Researcher: The target is a GAF domain-containing protein from Nocardioides: MGHTRRVSDPRPAYTGQRHDDVALRLRERLNVRIALLSTFHDERHFFIGASGLPDDLDRAREIPLIESFCTYVRDHGAQLIVDDVSLEKRVAAHPLIAELGIHSYAGWQITDGAGRIIGVLSVMDDKPRSWTAPELILLMDEAHASAAAVKASIEEQ

The starting minibinder is: GKEERRARMRRYFDTVMGHFERQYEKEVREAEDAYYNKGGSLEDMLSSIASALKRKERNQAKNKEVYENSDGDDDDLQALVQVAL

Computed backbone of the complex, before any changes:
């Protein structure tokens, strides 16, 4: 029988945590298509804050880590800033990037006190753009401010 | 506290430094593309890269000056943002 065994998901995104307001604020302030506050644990990528996701992802609020684009953050240090996805073949070929129609991306690592990556705050747009330093400062500052929420979300699970 | 203000100042400083680095890398790629793919001259490519490098160095030096003269208060954070505008 092809019943899919779920990866353990002890905390769906319907908890009382209100991190979608962080994502909505970023989406409005930066005028982008999608903003995400993401955590990573147990081989899964969770969206504990989201604004602008298509309905199926917004309902699911998680994907397997192997399908996560944010793993490129680990390969590029503390952040990944892409003005034009079409000029980055590794990024452009990623299935989720293609499915969402993403053409620009800015993501900032969230780390714990030991320096481990526990999440990413990210924004994505459906056209290329030149990310400005004030925009990246806003993203960095919000990412740093989100560390406690990310850690609390992980600890609830 | 004072340590938290310094840490935030450092994060702003690093972000602005990285921004100017990425702008330089973008200008280099654009100059190379013009030469290799669009019939541009080698002289124009080298001149564009040299100008981009000088702009990066000038902007990063200004960022360093603001950072090194700071105590990390709110006026100092705004000064770093202003360097990037």
């Amino acid at each position: 029988m092809g019943h899919t065994r779920r990866v353990s998901d002890p905390r769906p995104a319907y908890t009382g945590q209100r991190h979608d307001d962080v994502a909505l604020r970023l989406r409005e302030r930066l005028n982008v298509r999608i903003a995400l506050l993401s955590t990573f644990h147990d081989e899964r990528h969770f969206f504990i804050g989201a604004s602008g996701l298509p309905d199926d992802l917004d309902r699911a609020r998680e994907i397997p880590l192997i399908e996560s684009f944010c793993t490129y953050v680990r390969d590029h240090g503390a952040q990944l800033i892409v003005d034009d996805v079409s000029l980055e073949k590794r990024v452009a070929a990623h299935p989720l990037i293609a499915e969402l129609g993403i053409h620009s991306y800015a993501g900032w690592q969230i780390t714990d006190g030991a320096g481990r990556i526990i999440g990413v705050l990210s924004v994505m747009d459906d056209k290329p753009r030149s990310w400005t330093a004030p925009e990246l400062i806003l993203l960095m500052d919000e990412a740093h401010a989100s560390a406690a929420a990310v850690k609390a979300s992980i600890e609830e699970q | 506290g004072k340590e938290e203000r310094r840490a935030r100042m450092r994060r702003y400083f690093d972000t602005v430094m990285g921004h100017f680095e990425r702008q330089y890398e973008k200008e280099v790629r654009e100059a190379e593309d013009a030469y290799y793919n669009k019939g541009g001259s080698l002289e124009d490519m080298l001149s564009s890269i040299a100008s981009a490098l000088k702009r990066k160095e000038r902007n990063q030096a200004k960022n360093k000056e603001v950072y090194e003269n700071s105590d990390g208060d709110d006026d100092d954070l705004q000064a770093l943002v202003q360097v990037a505008l």

Modeller: The structures are computed, so every effect on binding is a prediction, not a measurement.

Researcher: What do R11->V, T15->L and R22->L do in the binder's first helix?

Modeller: The modelled interaction gets much weaker. R11 originally lies against the target's M140 and hydrogen-bonds to its H144, T15 rests on the target's W108, L136 and I137, and R22 meets its I81. The variant has no reliable placement, so its contacts are unknown and no single swap can be blamed.

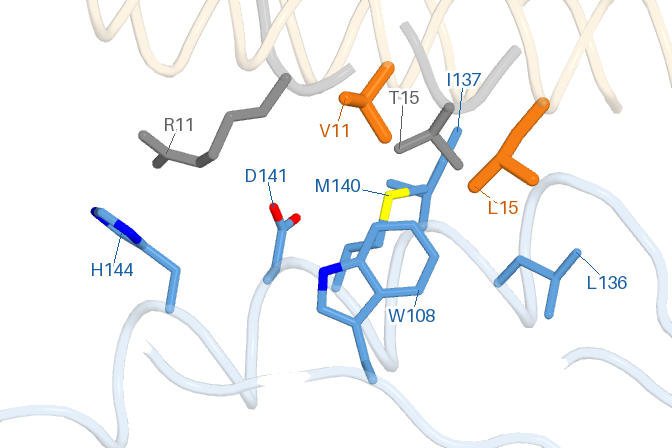
T15->L and R11->V near target W108, L136, I137, M140 and H144, with old side chains gray, new ones orange and target residues blue. Throughout, dashed lines are the polar contacts of just the one model drawn; the text follows the consensus of the predictions, so the two can differ.

Researcher: What about E4->K, T15->I and A84->G?

Modeller: They are expected to reduce affinity sharply, and the binding position becomes uncertain. E4 and the third helix's A84 only graze target H144 and A133, respectively. Isoleucine may crowd the patch that T15 fits, though glycine could also loosen its helix.

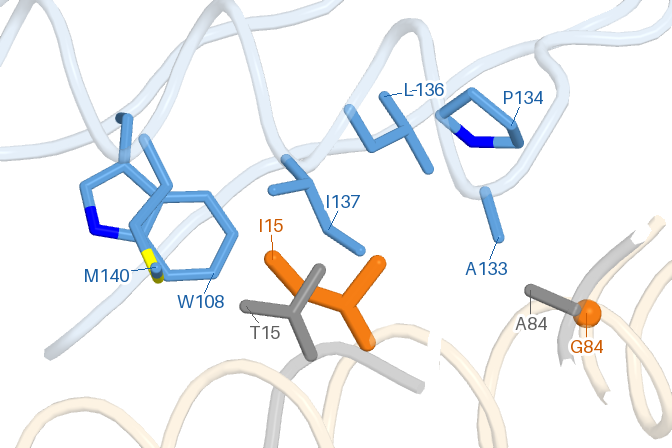
T15->I and A84->G near target W108, A133, L136 and I137.

Researcher: And Y12->F alone?

Modeller: The modelled interaction becomes far weaker, with no dependable pose. Y12, in the first helix, lies against target I137, M140 and D141 and hydrogen-bonds to that aspartate. Phenylalanine keeps the ring but lacks the hydroxyl, which suggests the hydrogen bond matters.

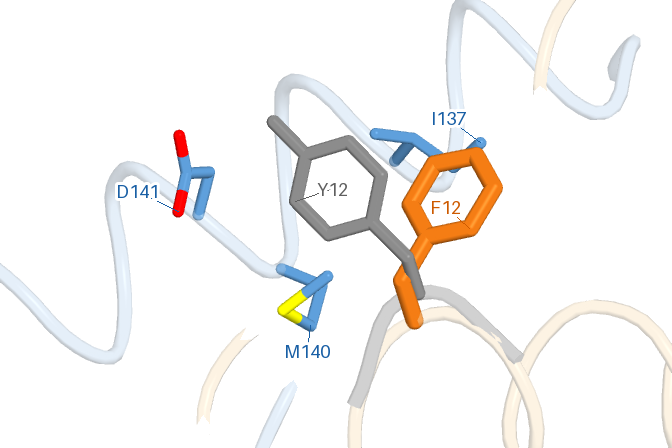
Y12->F, overlaid on the earlier pose, beside target I137, M140 and D141.

Researcher: How does R11->L fare?

Modeller: A large drop in affinity is expected, and the binder's placement is unclear. Leucine could suit target M140, but it cannot replace arginine's hydrogen bond to target H144. This position seems to need reach and a polar tip.

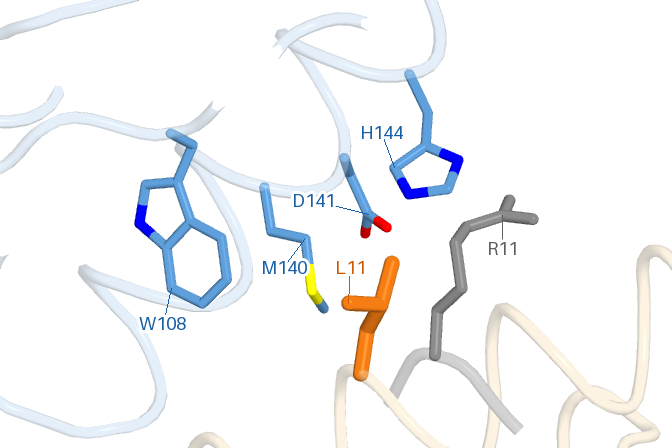
R11->L beside target W108, M140, D141 and H144.

Researcher: What happens with Y12->T, K26->Q and L85->Q?

Modeller: The modelled interaction gets weaker, and the pose shifts. T12 keeps contact with target I137 but loses target M140 and D141. Q26 gives up the first helix's salt bridge to target D83, while Q85, at the binder's tail, only skims the target's P134, where leucine rests. Any of these losses could contribute.

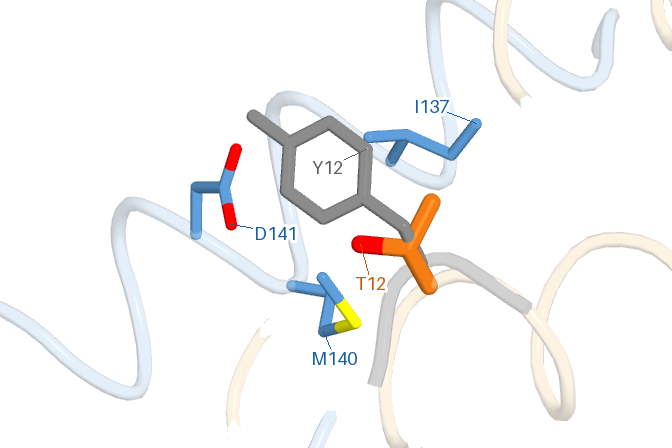
Y12->T beside target I137, M140 and D141.

Researcher: And R22->K?

Modeller: It is expected to reduce affinity greatly, leaving no trustworthy pose. Lysine keeps the positive charge, so charge alone seems insufficient. Arginine's longer side chain and flat tip may cover target I81 better.

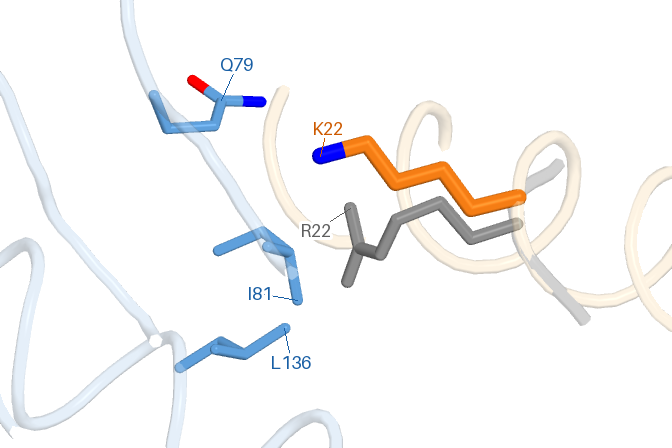
R22->K, overlaid on the earlier pose, near target Q79, I81 and L136.

Researcher: What does H19->F do in the first helix?

Modeller: The modelled interaction gets much stronger, making this the best design so far. Both rings sit against target T132 and A133, so the contacts alone don't explain the gain. Plausibly, the less polar phenylalanine is easier to bury against their methyl groups.

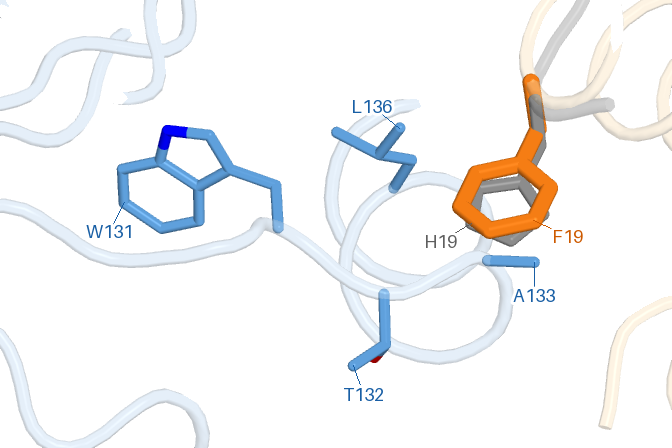
H19->F beside target W131, T132, A133 and L136.

Researcher: With F19 carried forward, what about K26->E?

Modeller: Expected affinity falls steeply. In the best design so far, K26 forms a salt bridge with target D83 and a hydrogen bond with target S130. Glutamate loses both and brings a negative charge close to that aspartate, probably repelling it.

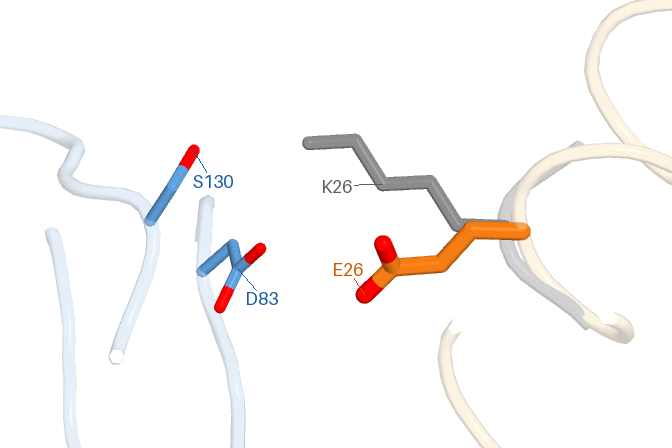
K26->E beside target D83 and S130.

Researcher: How about V16->L, L42->K and E57->K?

Modeller: The modelled interaction stays about the same, so the swaps aren't kept. In the first helix, L16 settles against target I137, which valine only brushes, without evident benefit. Binder positions 42 and 57, in the second helix, make no lasting target contact before or after.

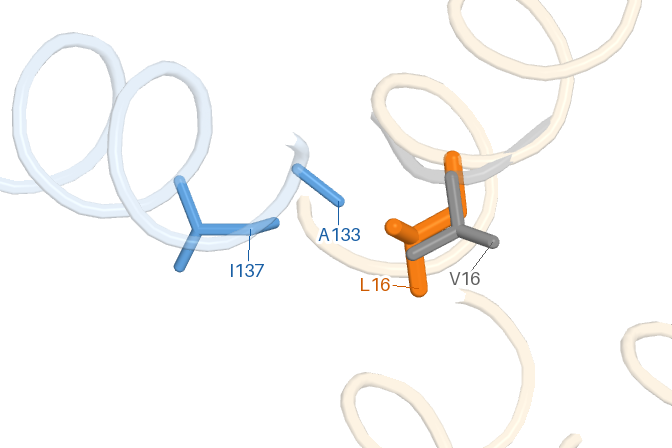
V16->L beside target A133 and I137.

Researcher: What comes of M9->L, G18->D and N63->L?

Modeller: Together they are expected to enhance affinity, and this variant becomes the best design so far. D18 adds a hydrogen bond from the first helix to target Q79, where glycine has no side chain to offer. Binder positions 9 and 63 have no steady target contact in either design. The new bond may help, but so might a more stable helical fold, and the effects can't be separated.

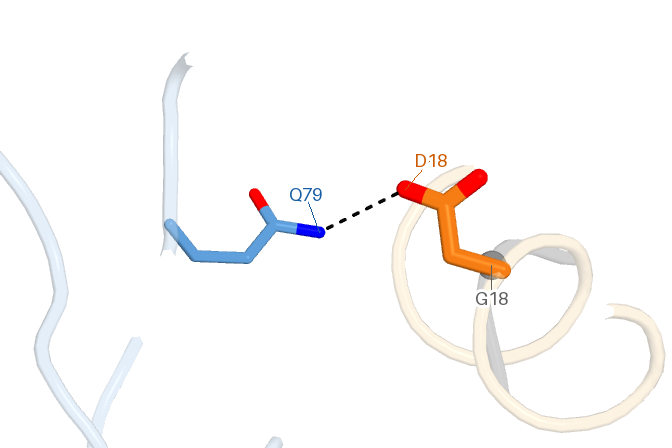
G18->D beside target Q79.

Researcher: Keeping those three, what does Q60->M do?

Modeller: Predicted affinity is essentially unchanged, and Q60 stays. Neither side chain at this second-helix position engages the target consistently, which may be why.

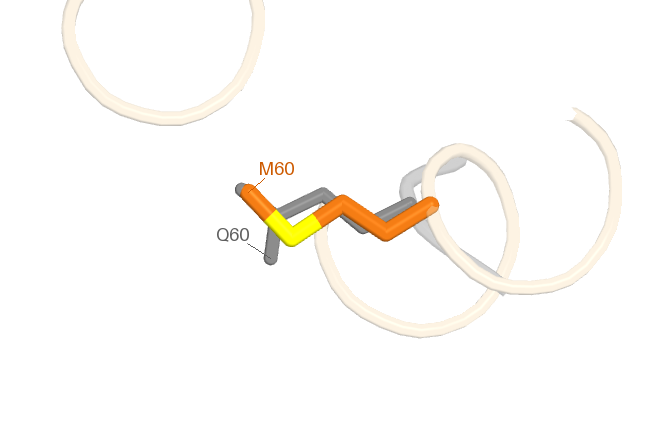
Q60->M, with no target residue close enough to show.

Researcher: And R11->Q, Y12->K and V81->D?

Modeller: This variant makes the modelled interaction far weaker and cannot be placed reliably. It replaces the side chains that hydrogen-bond to target H144 and D141. It also puts a charge where V81, in the third helix, meets the target's nonpolar P134. Each swap could be costly.

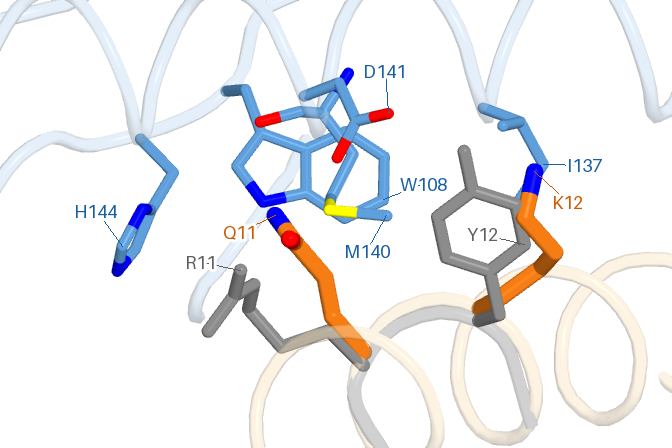
Y12->K and R11->Q, overlaid on the earlier pose, near target I137, M140, D141 and H144.

Researcher: What about T15->D by itself?

Modeller: It is expected to reduce affinity severely, and no convincing pose emerges. Burying a charge against target W108, L136 and I137 is probably unfavorable. The leucine and isoleucine variants also fare badly, though with other swaps present, so threonine may suit by being both small and uncharged.

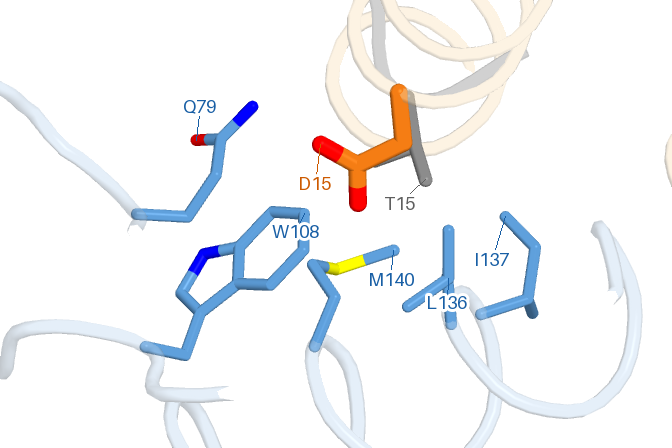
T15->D, overlaid on the earlier pose, near target W108, L136 and I137.

Researcher: How do E4->D, D18->E and F19->L fare?

Modeller: The modelled interaction is much weaker, and its geometry is uncertain. E4 has no steady target contact to lose. Leucine removes the ring lying on target T132 and A133, and the longer glutamate might misalign the bond to target Q79, but neither effect is isolated.

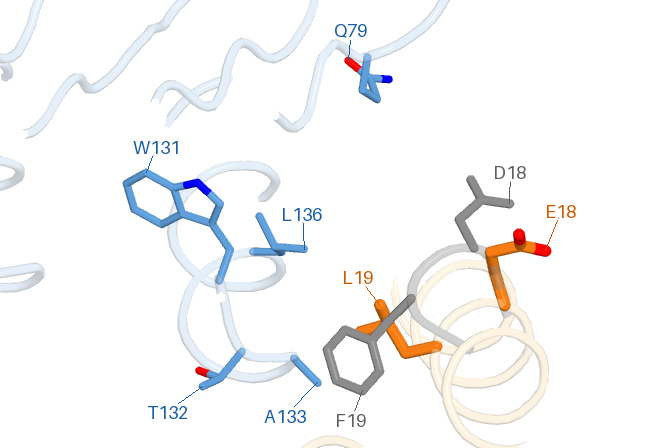
F19->L and D18->E near target Q79, T132 and A133.

Researcher: What follows from Y12->M, R22->L and A84->K?

Modeller: A large loss of affinity is predicted. M12 touches target I137 but no longer its M140 or D141, L22 still meets target I81, and K84 loses a glancing contact with target A133. Elsewhere, F19 gains contact with target L136 and the binder's V81 with target A133. However, the binder's R11 and D18 lose their hydrogen bonds and its L85 leaves target P134, so the added packing apparently doesn't compensate.

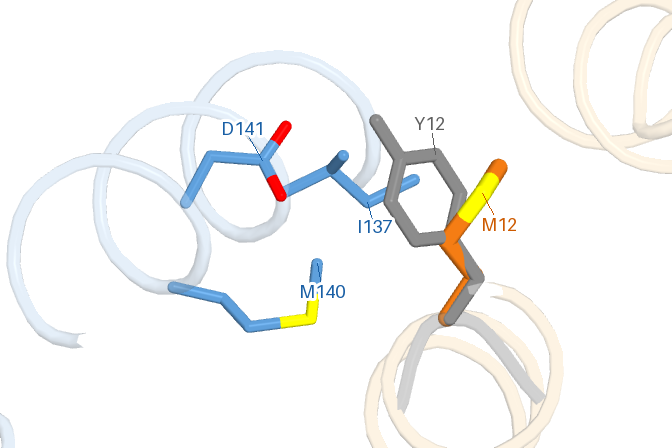
Y12->M beside target I137, M140 and D141.

Researcher: And E4->N, R11->K and F19->W?

Modeller: These leave the modelled interaction far weaker. K11 keeps contact with target M140 but loses target H144, while binder position 4 remains unengaged. W19 stays on target T132 and A133 and adds a hydrogen bond to the backbone of target W131. Losing arginine's contact may outweigh that bond, or tryptophan may be too bulky.

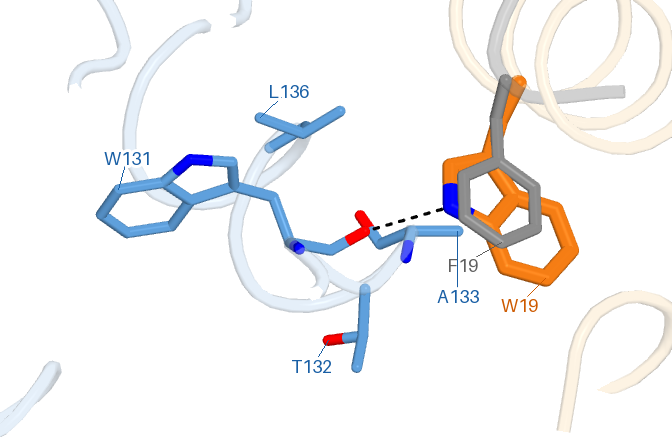
F19->W beside target W131, T132, A133 and L136.

Researcher: What do E4->T, R8->I and D18->Q do?

Modeller: They are expected to reduce affinity. I8, in the first helix, loses arginine's salt bridge to target D141. Q18 still hydrogen-bonds to target Q79, and binder position 4 has no stable contact either way. The missing salt bridge is the likeliest cause, though no variant isolates it.

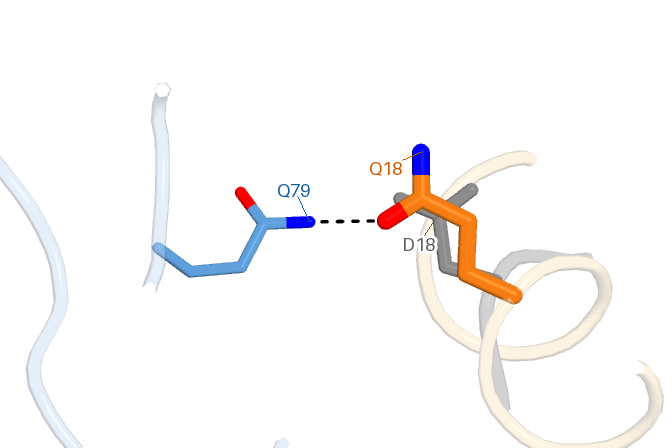
D18->Q beside target Q79.

Researcher: What about L42->K alone?

Modeller: The modelled interaction hardly changes, so L42 stays. Neither residue holds a target contact, consistent with the earlier neutral variant containing this swap.

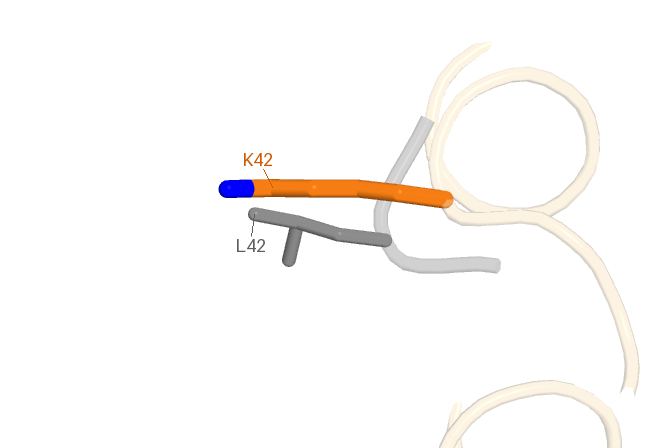
L42->K, with no target residue close enough to show.

Researcher: Which design is best overall?

Modeller: The one carrying M9->L, G18->D, H19->F and N63->L, with a confidently predicted interface and a much stronger modelled interaction than the start: GKEERRARLRRYFDTVMDFFERQYEKEVREAEDAYYNKGGSLEDMLSSIASALKRKERNQAKLKEVYENSDGDDDDLQALVQVAL

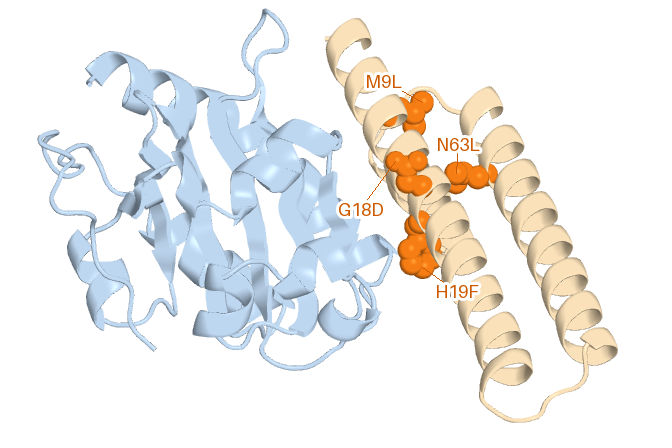
The final complex, with the target pale blue, the binder pale orange and side chains that differ from the start as orange spheres.

Researcher: What does this target want from a binder?

Modeller: The predictions favor a helix that combines close nonpolar packing with well-placed polar groups. Phenylalanine at binder position 19, against target T132 and A133, gives the clearest gain. Small, uncharged T15 suits target W108, L136 and I137, while Y12 supplies a ring for target I137 and M140 and a hydroxyl for target D141. Arginine is favored at binder position 11, reaching target M140 and H144, and at 22, covering target I81. The binder's K26 complements target D83 and S130.

With support only from combined swaps, the predictions also favor R8 pairing with target D141, a hydrogen-bonding residue such as D18 facing target Q79, and the binder's nonpolar V81 and L85 against target P134.

They disfavor negative charge at binder positions 15 and 26, removing Y12's hydroxyl, and shortening R11 or R22, even when the replacement looks conservative. Swaps at binder positions 42 and 60, outside the interface, make little predicted difference.